The target is 6-pyruvoyltetrahydropterin synthase from Mucoromycotina.

Target sequence: MAPISYITRTQSFSAAHRLHSPQLSNEENQILYGKCNHPNFHGHNYKVEITLKGEINPITGMVMNLVDLKECIKLAVMDPLDHRNLDLDVAFFSKRPSTTENLAVFIWWNFQYHFLRNDTWRSSSAKLYKVKIFETENNIVEYMGEGELDGDAQLDATTIKLSSIGFNNENPWSLKI

Starting minibinder sequence: MSLYDDLLNIIERFPDSEKNEKILKKLAEELQKMVDEDEKGSISRDEALLLLLILIDMVNEGMSEEEAMKIIKKFR

Predicted structure:
Amino acid sequence: MAPISYITRTQSFSAAHRLHSPQLSNEENQILYGKCNHPNFHGHNYKVEITLKGEINPITGMVMNLVDLKECIKLAVMDPLDHRNLDLDVAFFSKRPSTTENLAVFIWWNFQYHFLRNDTWRSSSAKLYKVKIFETENNIVEYMGEGELDGDAQLDATTIKLSSIGFNNENPWSLKI
Amino acid sequence: MSLYDDLLNIIERFPDSEKNEKILKKLAEELQKMVDEDEKGSISRDEALLLLLILIDMVNEGMSEEEAMKIIKKFR
């Protein structure tokens, strides 16, 4: 068995959001989230760390080619999130508060989706190990894929091509399963 | 509600999947079996759902049943 290492690539992105739960009254939301519930939205400069675990390839000396890791992060993080409004532009957050915890869950499953679609990437020994998000320097969340999502959450967390399934403006996964 | 029932409901939501329904149902059956395994060959329910979404896209774009099954079994 080849040596195993953990590699991490960081990526920063900017996004706007509002903390709001559709399952709470307006008063409950205001009490719970305070100023983060303000209807005009606010923004963060997020930093995400994506950690993969894998064998060091004896020929290349790599767990995963860093160019490929950068591309996967582009597909899973930058394209759907950077300069976006999380609540208005990302289907996952239309039904879920855009907390940093839920953002880590979204990034985990969207990364897995893009990673596993690529034949070369899914054939390697590399596996997603951890998503770590700095909402601020002091507010940090880690997610390692633990726990069970409901069926709608899993479907909402992917950026599947809508044109290939005949949808135009709505997430096809918002229907009851 | 069984995972298999959830997988079938997902397949039905993709209009292009009608022509590949037999293949996709076989893949869903295999995914259910892998989730039911107690050993190191098992996968989680969320992993099975993710694999199905990936495979629906690939099968509808022309991937054969044999290729799709290899992807599933390699995940063990």

All structures and binding effects described here are computed, with none measured in an experiment.

## Trial 1: F14Y, L49R

With the binder mutations F14Y, in a loop, and L49R, in helix 3, the modelled interaction gets much stronger. F14 lies against target I160 and I165, whereas Y14 keeps only I160. R49 rests on target Q154 as the leucine does, and binder D57 now leans on target R117. A long, polar arginine may suit a glutamine neighbor better than leucine, though the mutations are not tested separately here. Both enter the working design.

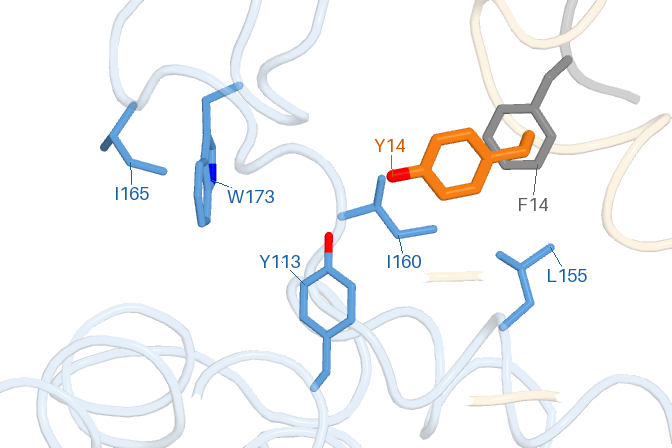
F14Y with target Y113, L155, I160, I165 and W173, showing the old side chain in gray, the new one in orange and the target residues in blue. Each close-up shows one of several predicted models, with close polar atoms joined by dashes; the text follows the consensus of the predictions, so the two can differ.

## Trial 2: Y14F, I54W, E61Q

Y14F, together with I54W and E61Q in helix 3, comes out far behind in the prediction. In the working design, I54 nestles among target Y113, L116 and R117, while E61 only grazes R117. The variant cannot be placed reliably, so its contacts are unknown. Tryptophan may be too bulky for position 54, but the other mutations could contribute. None is kept.

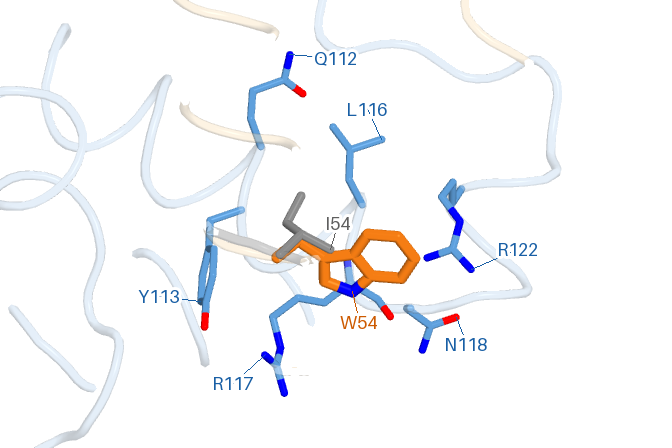
I54W, with the variant laid onto the earlier design's pose, near target Q112, Y113, L116, R117, N118 and R122.

## Trial 3: P15E, R76Q

The loop mutations P15E and R76Q are predicted to impair binding severely. Neither position keeps in contact with the target before or after, yet binder R13 comes away from target L155, and binder R49 and L53 from target Q154. Removing proline might loosen the loop after helix 1, but no direct contact explains the result. The working design stands.

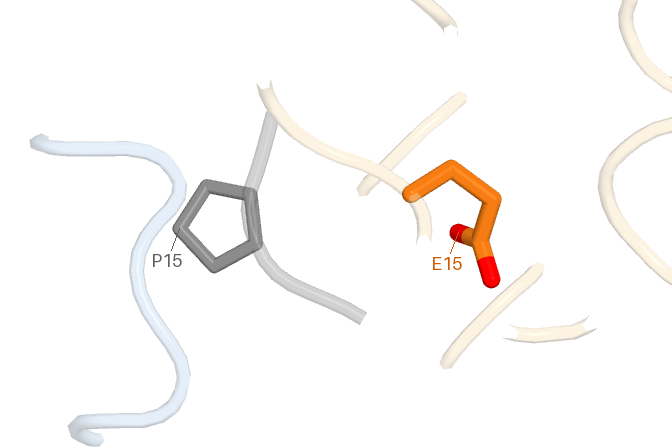
P15E, with the old binder laid onto the new pose and no target residue close enough to draw.

## Trial 4: Y14D, D57N, I71E

Combining Y14D, D57N in helix 3 and I71E in helix 4 is strongly disfavored by the calculation. D57 has a hydrogen bond to target Y113 and a salt bridge to target R117; neutral N57 holds neither. The pose shifts, and position 14 trades target I160 for L162. E71 forms a salt bridge with target R122 but also sits near the like charge of target D119. Both the charge lost at 57 and repulsion at 71 are plausible costs, and the set is dropped.

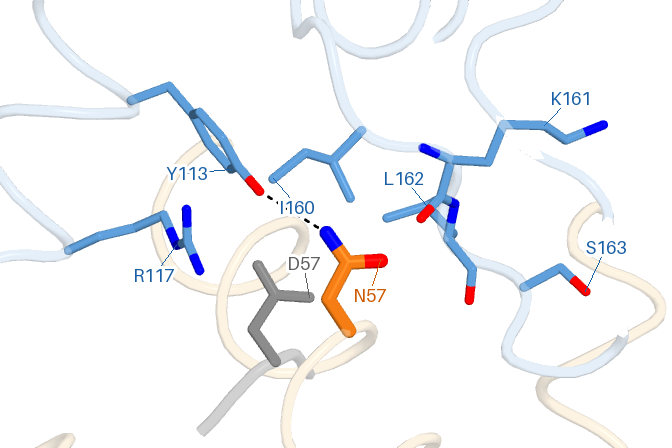
D57N with target Y113, R117, I160, K161, L162 and S163.

## Trial 5: L50W, M58E, I71E

After L50W and M58E in helix 3, plus I71E, the modelled interaction gets much weaker. In the working design, L50 fits against target W109, Q112 and Y113, while M58 and I71 lie along target R117 and R122, respectively. The variant has no dependable pose, so there is no evidence that the glutamates pair with those arginines. Crowding by W50 is one possible cause. Nothing carries forward.

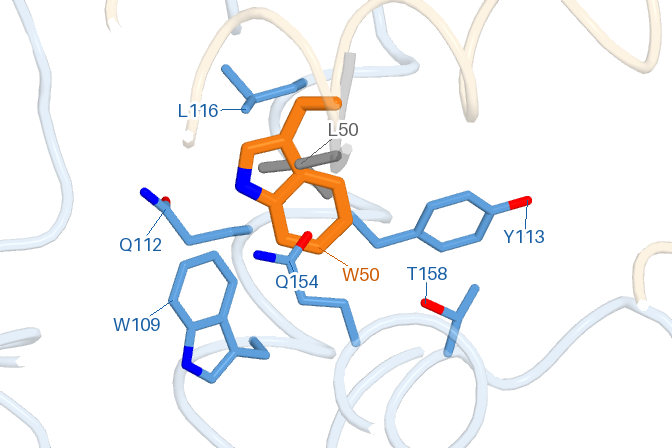
L50W with target W109, Q112, Y113, L116, Q154 and T158.

## Trial 6: R13W, I54M

R13W in helix 1, paired with I54M, is predicted to diminish binding sharply. Although R13 sits near the positive target K95, it forms a salt bridge with target D152 and rests on L155. W13 meets target I160 instead. M54 keeps target L116 and R117 but lets go of Y113, and binder R49, L53 and M58 also lose packing. The missing salt bridge and a more flexible side chain at 54 may both unsettle the fit, and neither mutation is retained.

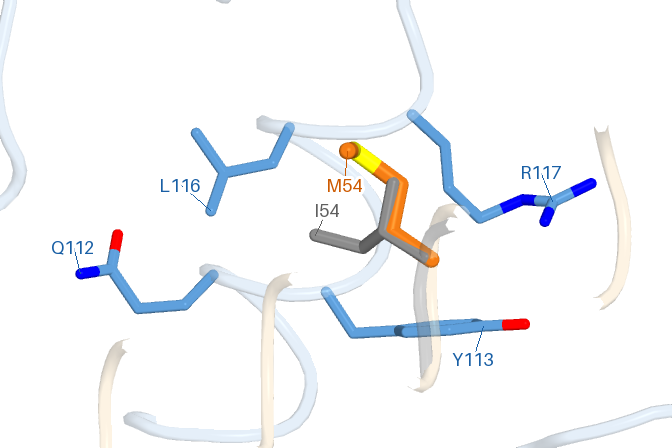
I54M with target Q112, Y113, L116 and R117.

## Trial 7: I10L, R49L, I54V

I10L in helix 1, with R49L and I54V, comes out behind in the prediction. L10 newly reaches target G151, L49 only brushes target Q154, and V54 preserves the isoleucine's partners. Binder L50 gains a backbone hydrogen bond to Q154, but Y14 and M58 part from target I160 and R117. The looser contact at 49 is a possible cause, though it is not isolated. The working design is unchanged.

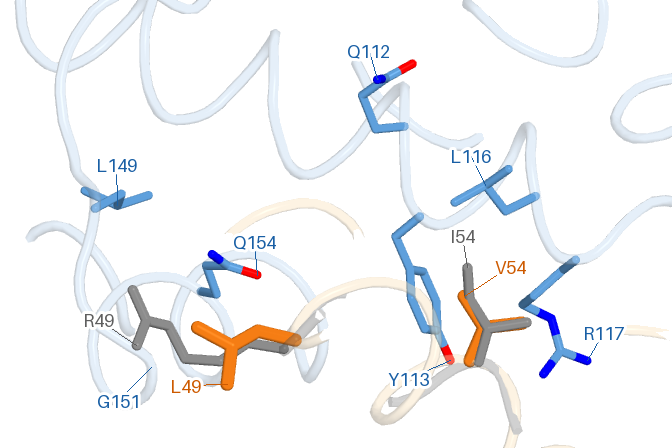
I54V and R49L with target Q112, Y113, L116, R117, L149, G151 and Q154.

## Trial 8: D46H, L53Q

The helix 3 pair D46H and L53Q is disfavored by the calculation. H46 retains the aspartate's contacts with target W109, E148 and L149, including the hydrogen bond to the L149 backbone, and adds Q154. Q53 keeps target L155 and hydrogen-bonds to T158, but gives up the leucine's contact with Y113 and Q154. The new polar contacts may not repay the lost hydrophobic packing. The pair is set aside.

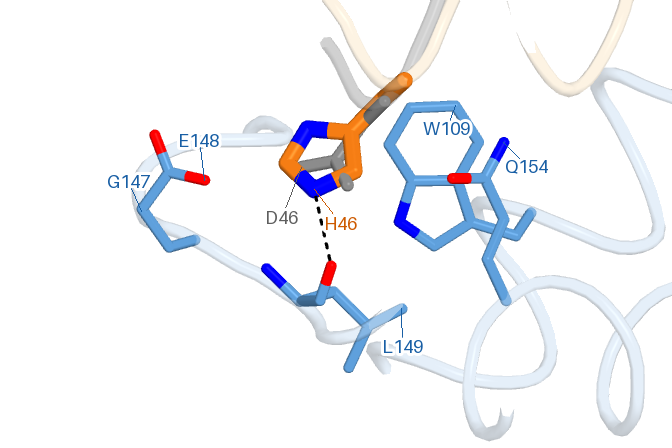
D46H with target W109, G147, E148, L149 and Q154.

## Trial 9: I43Q

The loop mutation I43Q leaves predicted binding about the same. I43 has no lasting target partner, and Q43 merely skims target G145. Binder N9 gains a hydrogen bond to target D152, while I71 and F75 slip off target R122 and L116. The position seems peripheral enough to accept a polar side chain, and the working design keeps I43.

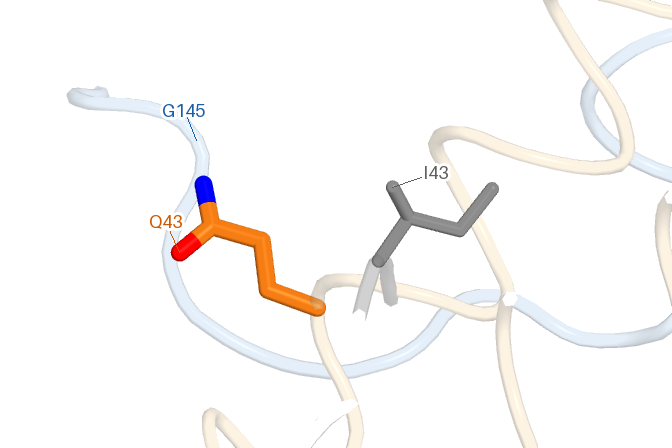
I43Q near target G145, with the old binder laid onto the new pose.

## Trial 10: I71L

I71L in helix 4 is predicted to improve binding. Leucine lies against target R122 just as isoleucine does. The gains appear elsewhere: binder N9 hydrogen-bonds to target D152, and binder D46 both touches and hydrogen-bonds to target Q154. Moving the side chain's branch point may let the helices settle differently while keeping a nonpolar surface against the arginine's aliphatic stem. L71 joins the working design.

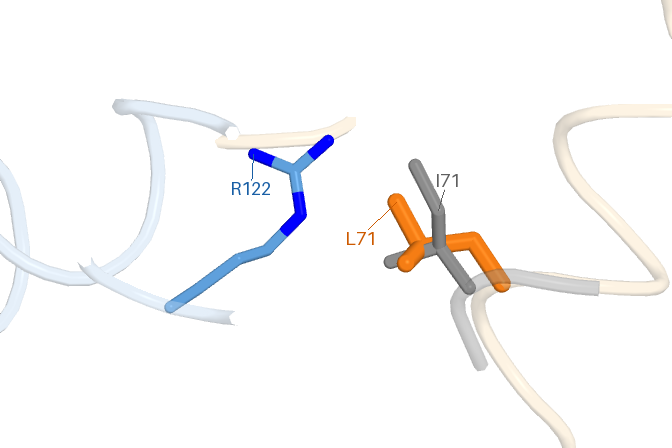
I71L beside target R122.

## Trial 11: R13Y, L50I

With R13Y and L50I, the modelled interaction gets far weaker. In the working design, R13 forms salt bridges with target D152 and D156, which tyrosine cannot replace. L50 fits against target W109, Q112 and Y113, where an isoleucine, branching closer to the backbone, may sit poorly. The variant's placement is too uncertain to check either idea, and it is discarded.

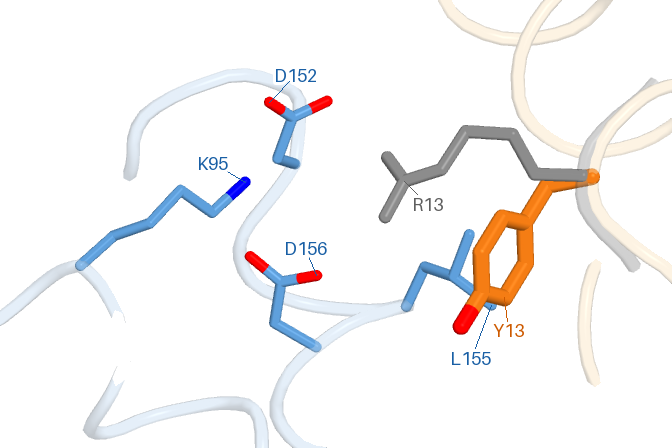
R13Y, with the variant laid onto the earlier design's pose, near target K95, D152, L155 and D156.

## Trial 12: E18K, S42A, N60K

E18K in helix 2, S42A in a loop and N60K in helix 3 together come out far behind in the prediction. None of these positions consistently reaches the target in either design. Even so, binder R13 loses its salt bridge to target D156, and binder Y14 loses a hydrogen bond to target Y113 and its contact with I160. The added positive charge might act indirectly, but the cause is unclear. The mutations are not kept.

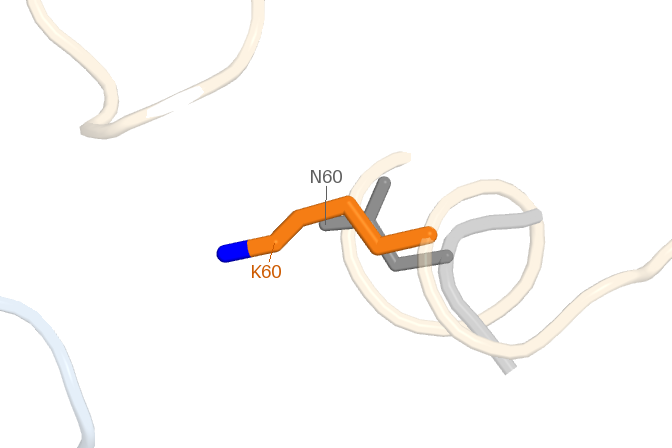
N60K, with no target residue near enough to be shown.

## Trial 13: I10L

On its own, I10L is predicted to diminish binding. L10 settles against target L155, which I10 only grazes. Meanwhile, binder N9, R13 and Y14 lose their polar links to target D152, D156 and Y113, respectively. Leucine may nudge helix 1 and the following loop, and the closer local contact brings no net benefit. I10 stays.

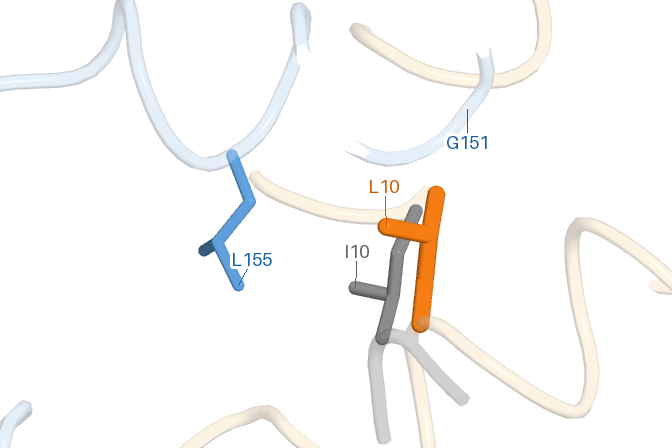
I10L with target G151 and L155.

## Trial 14: L53I, I54V, F75Y

L53I and I54V in helix 3, with F75Y in the C-terminal loop, are favored by the calculation. Each keeps its target partners: Y113, Q154 and L155 for I53; Y113, L116 and R117 for V54; and L116 for Y75. Binder L50 now also reaches L116, which suggests a snugger seat for helix 3. The polar links lost in trial 13 disappear here too, so they seem dispensable and are unlikely to explain that result alone. All three mutations enter the working design.

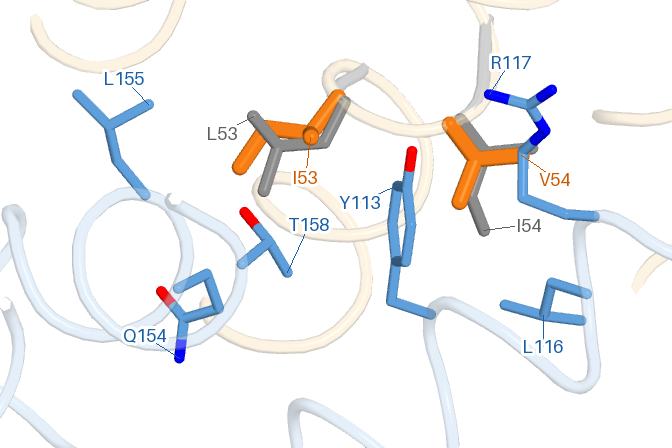
L53I and I54V with target Y113, L116, R117, Q154, L155 and T158.

## Trial 15: Y75F

The reversion Y75F is predicted to impair binding. Either ring rests on target L116, but with phenylalanine, binder D57 loses its salt bridge to target R117. This isolates a predicted benefit of the tyrosine hydroxyl, although no hydrogen bond from it to the target explains why. Y75 remains.

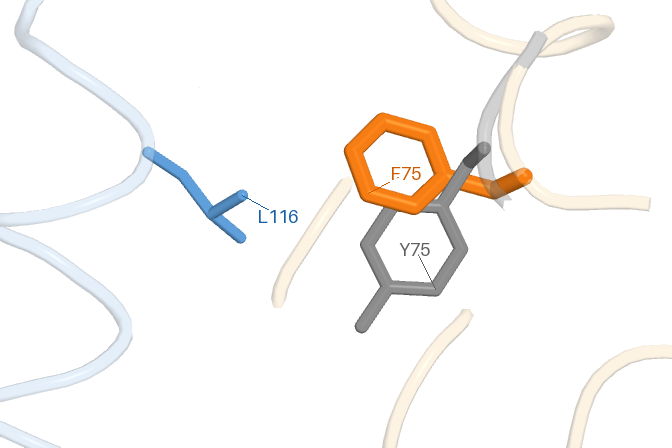
Y75F beside target L116.

## Trial 16: R49S

R49S alone makes the modelled interaction much weaker. R49 stretches across target G151 and Q154, whereas the short serine offers just a hydrogen bond to Q154. Binder D46 shifts its packing from target L149 and Q154 to E148, and D57 no longer leans on target R117. Arginine's reach appears to help seat helix 3 in a way that a hydrogen bond cannot match. R49 is retained.

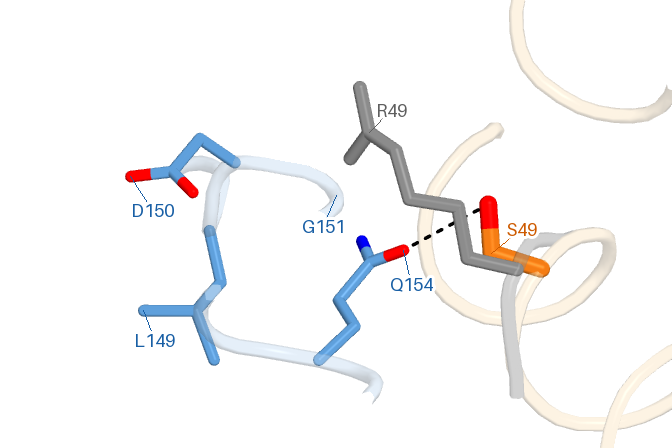
R49S with target L149, D150, G151 and Q154.

## Trial 17: V54W

V54W is heavily disfavored by the calculation. Tryptophan keeps target L116 and R117 but leaves Y113 and extends to R122. Binder D6, N9 and I10 pick up contacts around target G151 and D152, while D46 detaches from target Q154 and R49 from G151. The large ring probably pushes helix 3 out of position, which would also fit trial 2. The working design keeps V54.

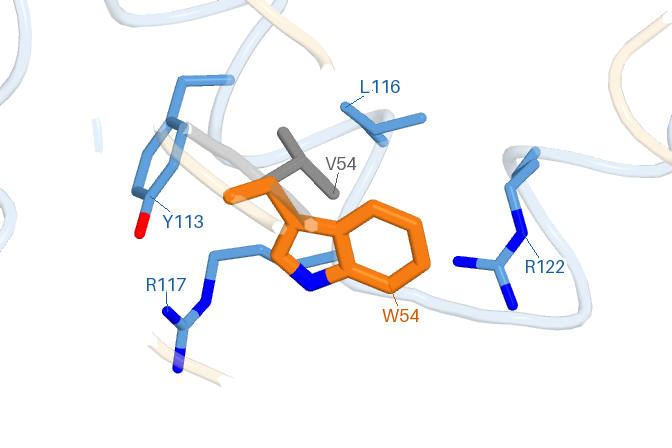
V54W with target Y113, L116, R117 and R122.

## Trial 18: Y14N, R49Q

Y14N with R49Q is predicted to diminish binding greatly. Y14 rests on target L155 in the working design, but N14 finds no stable partner. Q49 only skims target L149, G151 and Q154, and binder D46 and D57 lose the same packing as with R49S. That resemblance suggests polarity alone is insufficient at 49, though losing the ring at 14 may add to the cost. Neither mutation is adopted.

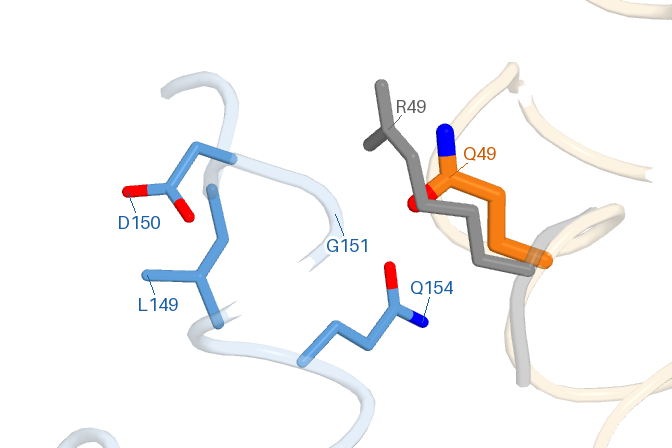
R49Q with target L149, D150, G151 and Q154.

## What the predictions favor

The best design is the one from trial 14, carrying F14Y, L49R, L53I, I54V, I71L and F75Y. It comes out far ahead of the starting design in the prediction, and its interface is modelled with confidence.

Final sequence: MSLYDDLLNIIERYPDSEKNEKILKKLAEELQKMVDEDEKGSISRDEARLLLIVLIDMVNEGMSEEEAMKLIKKYR

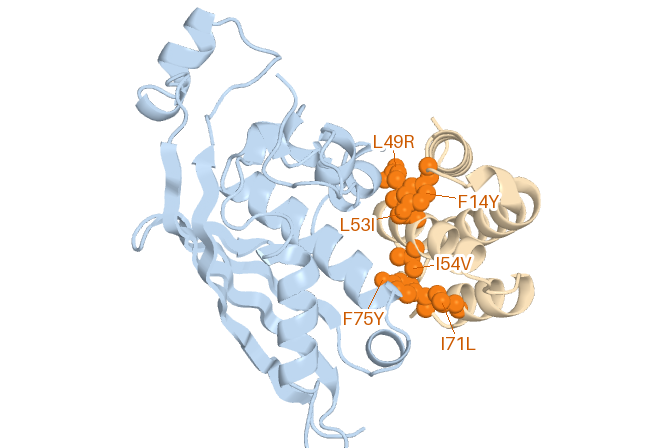
The final complex, with the target in pale blue, the binder in pale orange and the side chains that differ from the start as orange spheres.

Binder helix 3 carries most of the modelled interface. The predictions favor compact aliphatic side chains at its center, with L50, I53 and V54 covering target W109, Y113, L116 and L155. Charged residues flank them: D46 hydrogen-bonds to target Q154 and the L149 backbone, the long R49 spans target G151 and Q154, and D57 and E61 pair with target R117, against which M58 also lies.

Around that helix, the favored design has arginine at 13 facing target D152, an aromatic ring at 14 on L155, leucine at 71 against R122, and tyrosine at 75 on L116. Single mutations directly support R49, L71 and Y75, along with isoleucine over leucine at 10.

The predictions argue most directly against cutting position 49 down to serine or enlarging 54 to tryptophan. They also disfavor aromatics at 13, small polar residues at 14, tryptophan or isoleucine at 50, glutamine at 53, asparagine at 57 and glutamate at 71, though these appear only in combination with other mutations. Even positions away from the interface call for care, since sets that remove P15 or add positive charge there fare much worse in the calculation.